# Tuning a minibinder against a ribonuclease P protein

The target was the ribonuclease P protein component from a Chloroflexota bacterium.

Target sequence: MKRRYRLRKRRDFERLYREGQAYVHPLVVLRVAPNDVGHPRIGITVSRAVGKAVHRNKVKRRLREIMRLRLNQLAPGYDYWLIARPPSAAVSYWALDDAVTSLLQRAGLLYPTFTHEDGHEQHEARA

Starting binder: QDEELFSLFKYLVAAGFSEEEALAMVKRLLKKGGSISDEAVEKYKESEDEDVDMDNPDNSFDFIIAMALVVLREQQ

Co-folded model of the target and the binder:
Amino acid sequence: MKRRYRLRKRRDFERLYREGQAYVHPLVVLRVAPNDVGHPRIGITVSRAVGKAVHRNKVKRRLREIMRLRLNQLAPGYDYWLIARPPSAAVSYWALDDAVTSLLQRAGLLYPTFTHEDGHEQHEARA
Amino acid sequence: QDEELFSLFKYLVAAGFSEEEALAMVKRLLKKGGSISDEAVEKYKESEDEDVDMDNPDNSFDFIIAMALVVLREQQ
Repeated sequence: MKRRYRLRKRRDFERLYREGQAYVHPLVVLRVAPNDVGHPRIGITVSRAVGKAVHRNKVKRRLREIMRLRLNQLAPGYDYWLIARPPSAAVSYWALDDAVTSLLQRAGLLYPTFTHEDGHEQHEARA
Repeated sequence: QDEELFSLFKYLVAAGFSEEEALAMVKRLLKKGGSISDEAVEKYKESEDEDVDMDNPDNSFDFIIAMALVVLREQQ
């Protein structure tokens, strides 16, 4: 995931904590807030209670991939903070993806993938 | 004192930590008499524009505690 799409600054996490809306799932929590940069930024925290470093790194990598694949479906102008909960290390990638999708839908921040119409060749060519 | 710890617990659960994790954070503060919290709070206050290493769970845990304490104390 490109660096411009990553939450990195202390103040940005603080703003999400102070002002963000939380959506809770047994596997993961999503906190969201509007931002001033006009594109999605994503932060990922994996709790120590998830387990050892190997398991935490796997969960973190999966959450990054799930969000990376959805970048063009995420409402722009929002910051997204995902906090992995302990059960997330014991589930499949698809269960984790379903959890994240559910949270984004509940937040109203997940949009359908657009077919690009403005004179560009589009994308479904590989089907 | 006890009210602050209960409020911290509630804020941590609202942020998405399980009740078990939030309780562990509060218990960690109680065992340390606030000393880890104080160090983390001082680092937190001094590093407004610095990047935070959320990939290291030890650092993210202490960061989240310090952030929650700072926010809570400012609301009082």

None of these binders was made or tested, so every structure and binding effect described is a computed prediction.

## Trial 1: F17E and Y44W

Together, F17E and Y44W were predicted to destabilize the complex. The binder's loop residue Phe17 had rested on target Ile83, while Tyr44, in helix 3, had packed against and hydrogen-bonded to target Arg10 and Glu14. The variant could not be placed reliably, so blaming lost hydrophobic contact or added bulk remains a guess.

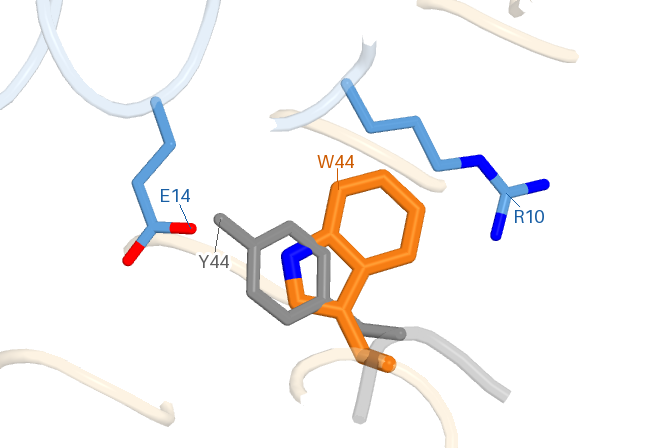
Y44W beside target Arg10 and Glu14, with the old side chain gray, the new one orange and target residues blue. Each close-up shows one of several predicted models, with close polar atoms joined by dashes; only those that persist from model to model count as bonds in the text.

## Trial 2: Y44P and D49K

With Y44P and D49K, the modelled interaction got weaker than the starting design's. Binder Asp49, in a loop, had formed a salt bridge with target Arg11, which lysine might repel. Proline lacks Tyr44's ring and hydroxyl and tends to disrupt helices. No dependable structure was available to check either explanation.

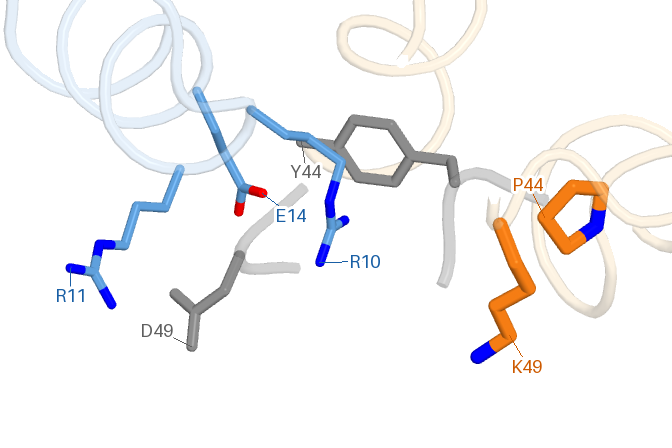
Y44P and D49K overlaid on the earlier design's pose, with target Arg10, Arg11 and Glu14.

## Trial 3: L12Y and Y44R

The substitutions L12Y and Y44R were predicted to diminish binding. Leu12, in binder helix 1, had only grazed target Tyr17. Arginine at position 44 may have brought unwelcome positive charge near target Arg10, although the variant's placement was uncertain.

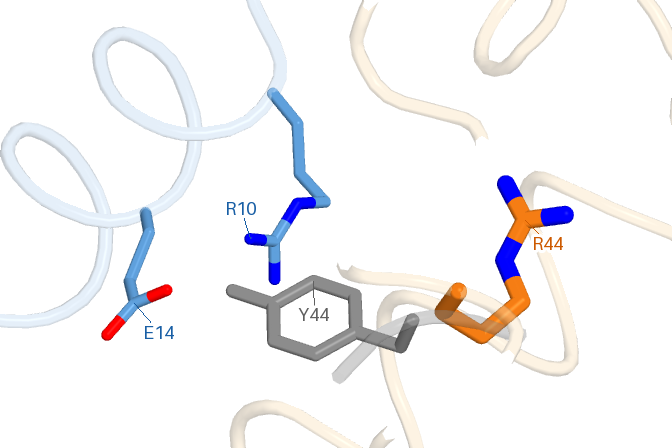
Y44R superimposed on the earlier design's pose, near target Arg10 and Glu14.

## Trial 4: G16K and R28Q

Combining G16K with R28Q weakened the modelled interaction. Arg28, in binder helix 2, had sat near target Arg48, so glutamine should have eased repulsion. However, the loop residue Gly16 had brushed target Val29, and lysine may have suited that spot poorly. The new contacts could not be established.

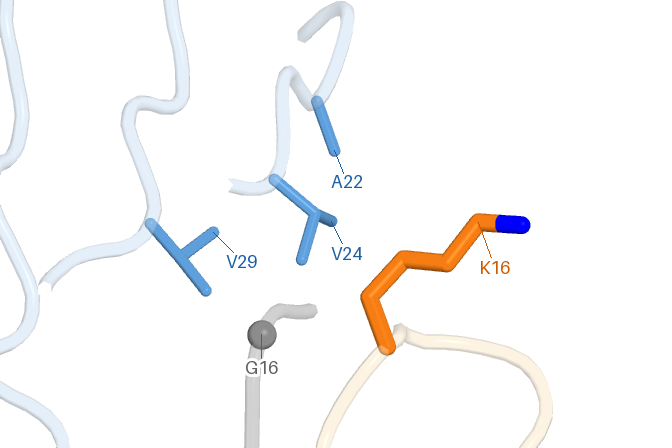
G16K with target Ala22, Val24 and Val29.

## Trial 5: Y44M and A68R

Y44M with A68R was predicted to destabilize the complex, leaving the starting binder as the best design so far. Ala68, in binder helix 4, had lain against target Tyr17, where arginine might not fit, and methionine lacks Tyr44's hydroxyl for bonding to target Glu14. No trustworthy arrangement emerged to show which mattered.

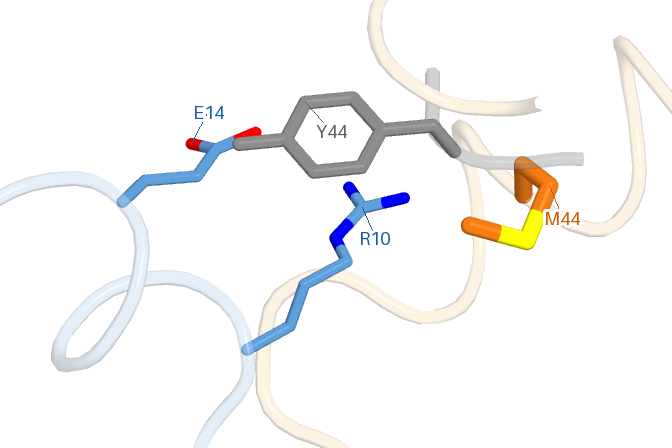
Y44M next to target Arg10 and Glu14.

## Trial 6: E48L and F61D

The pair E48L and F61D was predicted to boost binding greatly, and both were carried forward. In the binder's loop, Glu48 had packed only on target Arg10. Leu48 lay against Arg10, Arg11 and Glu14 and made a backbone-to-backbone hydrogen bond with Arg11. In helix 4, Phe61 had leaned on target Arg48, whereas Asp61 formed a salt bridge with it.

Arginine offers both a hydrocarbon stem for packing and a charged tip for pairing, and these substitutions plausibly used one each, though their contributions were not separated. Elsewhere, binder Ser47 gained contact with target Arg10, while some packing disappeared, including that of binder Ile64 on target Trp81.

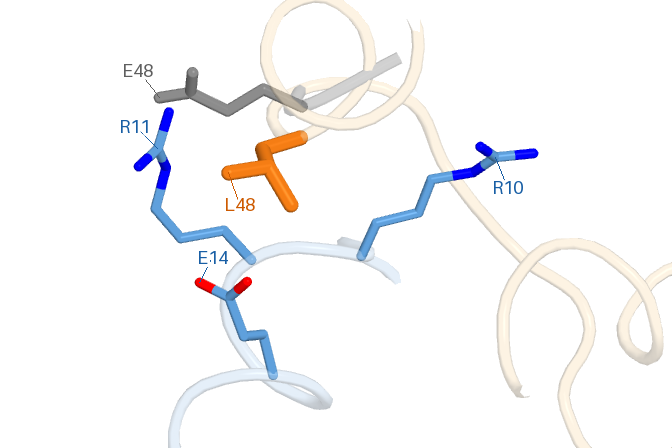
E48L among target Arg10, Arg11 and Glu14.

## Trial 7: S7A and N56D

Adding S7A and N56D to the best design so far made the modelled interaction weaker. Neither binder position, 7 in helix 1 or 56 in a loop, touched the target consistently before or after, so the contacts did not explain the result.

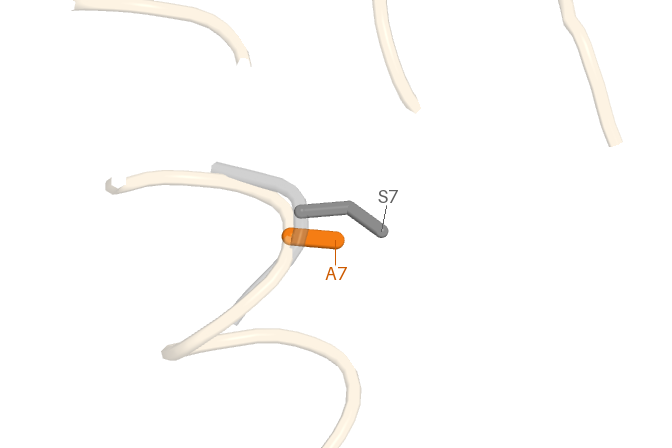
S7A, with no target residue close enough to draw.

## Trial 8: Y11A and I36V

Y11A and I36V were predicted to stabilize the complex, and both were kept. Tyr11, in binder helix 1, had packed against target Tyr17, which alanine scarcely reached. Loop position 36 made no lasting target contact in either form.

Binder Glu20 gained packing on target Pro86, and binder Glu21 shifted its packing from target Ser47 to Ala49 and Pro86, while binder Met54 lost target Trp81. The smaller side chains may have let the binder settle differently.

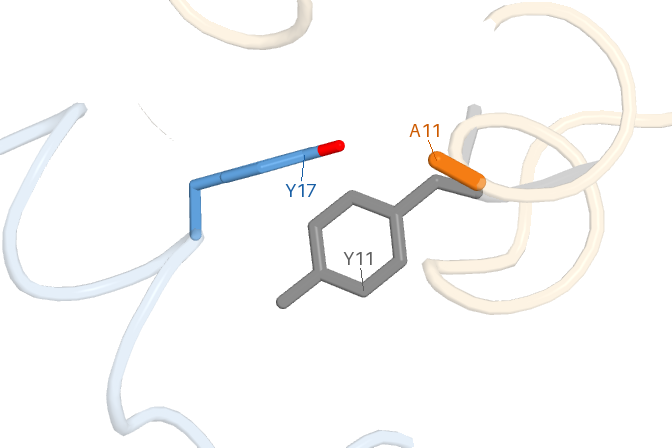
Y11A beside target Tyr17.

## Trial 9: D55K and A68W

After D55K and A68W, the modelled interaction got much weaker. The binder's loop residue Asp55 had formed salt bridges with target Lys60 and Arg64, so lysine probably turned attraction into repulsion. Tryptophan at position 68 may also have crowded target Tyr17, but the variant had no reliable placement.

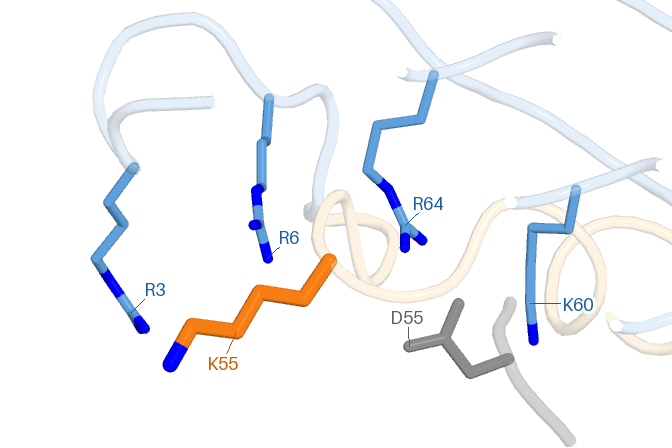
D55K laid onto the earlier design's pose, with target Arg3, Arg6, Lys60 and Arg64.

## Trial 10: E21D and Y44T

E21D and Y44T were predicted to diminish binding sharply. Glu21, in binder helix 2, had hydrogen-bonded to target Ser47 and packed against Ala49 and Pro86, whereas aspartate only skimmed them. Thr44 likewise lost the tyrosine's hydrogen bond and packing with target Glu14. Keeping a carboxylate or hydroxyl was apparently not enough when the side chain carrying it was shorter.

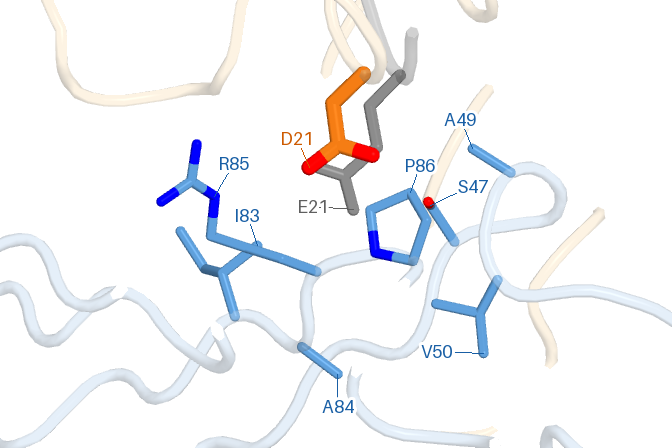
E21D with nearby target residues, including Ser47, Ala49 and Pro86.

## Trial 11: D58E and M67A

Introducing D58E and M67A was predicted to destabilize the complex severely. In binder helix 4, Asp58 had paired with target Arg48, and Met67 had packed against target Glu14 and Tyr17. Alanine may have left a gap, or the longer glutamate may have misaligned the salt bridge. The structure was too uncertain to tell.

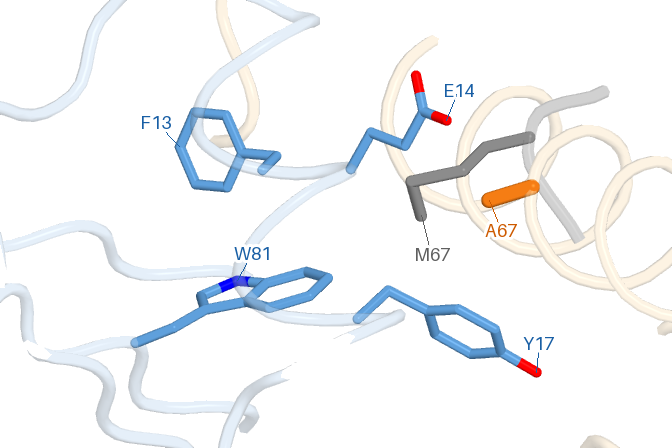
M67A facing target Phe13, Glu14, Tyr17 and Trp81.

## Trial 12: E21P and D49L

With E21P and D49L, the modelled interaction became far weaker. Binder Pro21 still packed against target Ala49 and Pro86 but lost the hydrogen bond to Ser47. Binder Leu49 kept the backbone hydrogen bond to target Lys9 but traded the Arg11 salt bridge for packing. Nonpolar contact seemed a poor replacement at one or both sites.

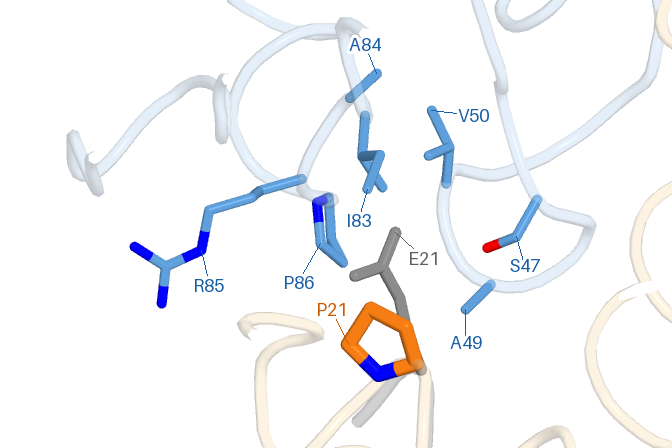
E21P and its target neighbors, including Ser47, Ala49 and Pro86.

## Trial 13: L48E and D61F

L48E and D61F, which restored the starting residues, were predicted to diminish binding greatly. Binder Glu48 retained the backbone hydrogen bond and packing with target Arg11 but lost Arg10 and Glu14. By this stage, binder Asp61 had been packing on target Ser47 and Arg48 and hydrogen-bonding to the Arg48 backbone; phenylalanine kept only the Arg48 packing. The reversal supported the pair's value without singling out either member.

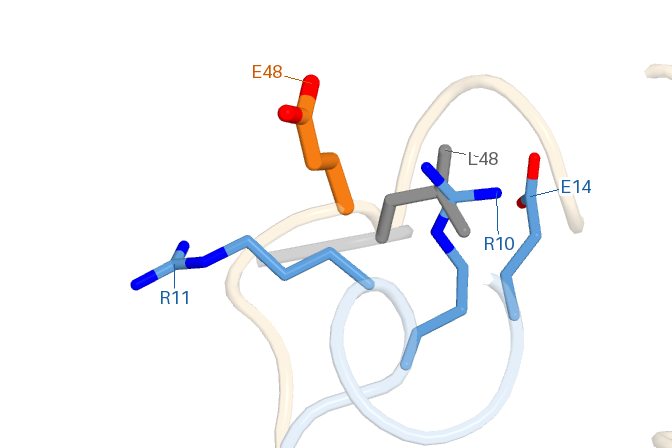
L48E alongside target Arg10, Arg11 and Glu14.

## Trial 14: A24R and A68L

Pairing A24R with A68L left the modelled interaction much weaker. In binder helix 2, Ala24 had lightly touched target Ala49; arginine also approached target Arg48, a potentially repulsive neighbor. Binder Leu68 still rested on target Tyr17, but its bulk may have shifted the fit. Despite some new contacts, binder Phe17 lost target Trp81, Glu20 lost target Pro86, and Asp61 lost its hydrogen bond to target Arg48.

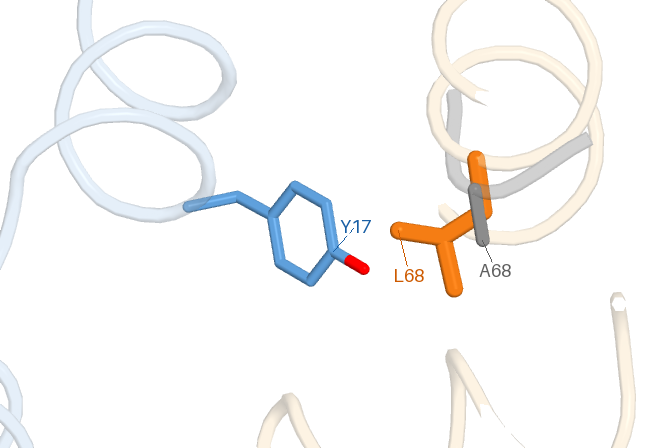
A68L against target Tyr17.

## Trial 15: N59F and E74K

The combination of N59F and E74K was predicted to destabilize the complex markedly. In binder helix 4, Asn59 had made no consistent target contact, but Glu74 had formed a salt bridge with target Arg18. Charge reversal was a plausible cause, though the variant's binding arrangement remained unresolved.

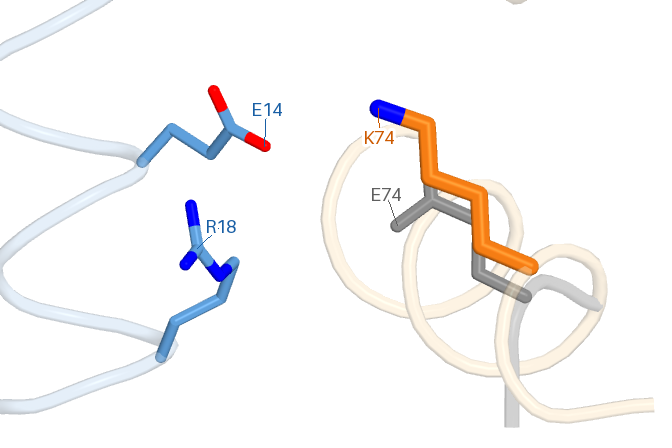
E74K near target Glu14 and Arg18.

## Trial 16: S7A and A66L

With S7A and A66L, the modelled interaction got stronger, and both were retained. Neither binder position touched the target steadily before or after, so direct contacts offered no explanation. Binder Met54 did regain packing on target Trp81, perhaps through an adjustment around Leu66 in helix 4. S7A had also appeared in the unfavorable trial 7, hinting that its partner mattered, although the parent designs differed.

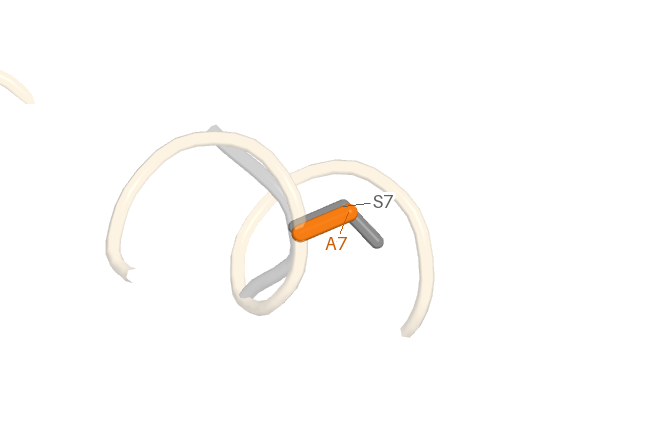
S7A, with no target residue within drawing range.

## The resulting design

The best design overall carried S7A, Y11A, I36V, E48L, F61D and A66L. It was predicted to bind far more strongly than the starting binder, with a confidently modelled interface.

Final sequence: QDEELFALFKALVAAGFSEEEALAMVKRLLKKGGSVSDEAVEKYKESLDEDVDMDNPDNSDDFIILMALVVLREQQ

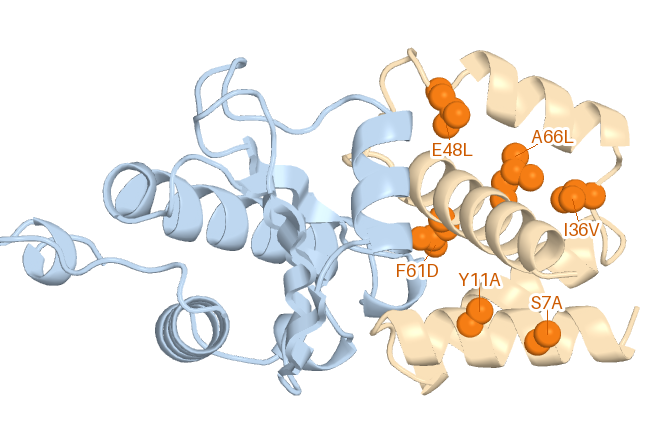
The whole final complex, with the target pale blue, the binder pale orange and side chains that differ from the start as orange spheres.

## What this target wants from a binder

The predictions favored acidic side chains facing this basic target: binder Asp49 at target Arg11, Asp51 at Arg8 and Lys9, Asp55 at Arg64, Asp58 at Arg48, and Glu74 at Arg18. The binder's loop from 48 to 52 added backbone hydrogen bonds to target residues 8 to 11. The largest predicted gain came from combining nonpolar Leu48, against target Arg10 and Arg11, with small, acidic Asp61 beside target Arg48.

The favored models also kept hydrophobic packing, with binder Val52, Met54 and Phe63 around target Phe13; Ala15, Met67, Ala68 and Val71 around target Tyr17; and Phe17 on target Ile83. Binder Glu21 and Tyr44 supplied the reach to hydrogen-bond to target Ser47 and Glu14, respectively.

The predictions argued against lysine at binder positions 16, 49, 55 and 74, enlarging Ala68, shortening Glu21 or Met67, and replacing Tyr44. Because every substitution came with a partner, each of these single-position preferences remains an inference.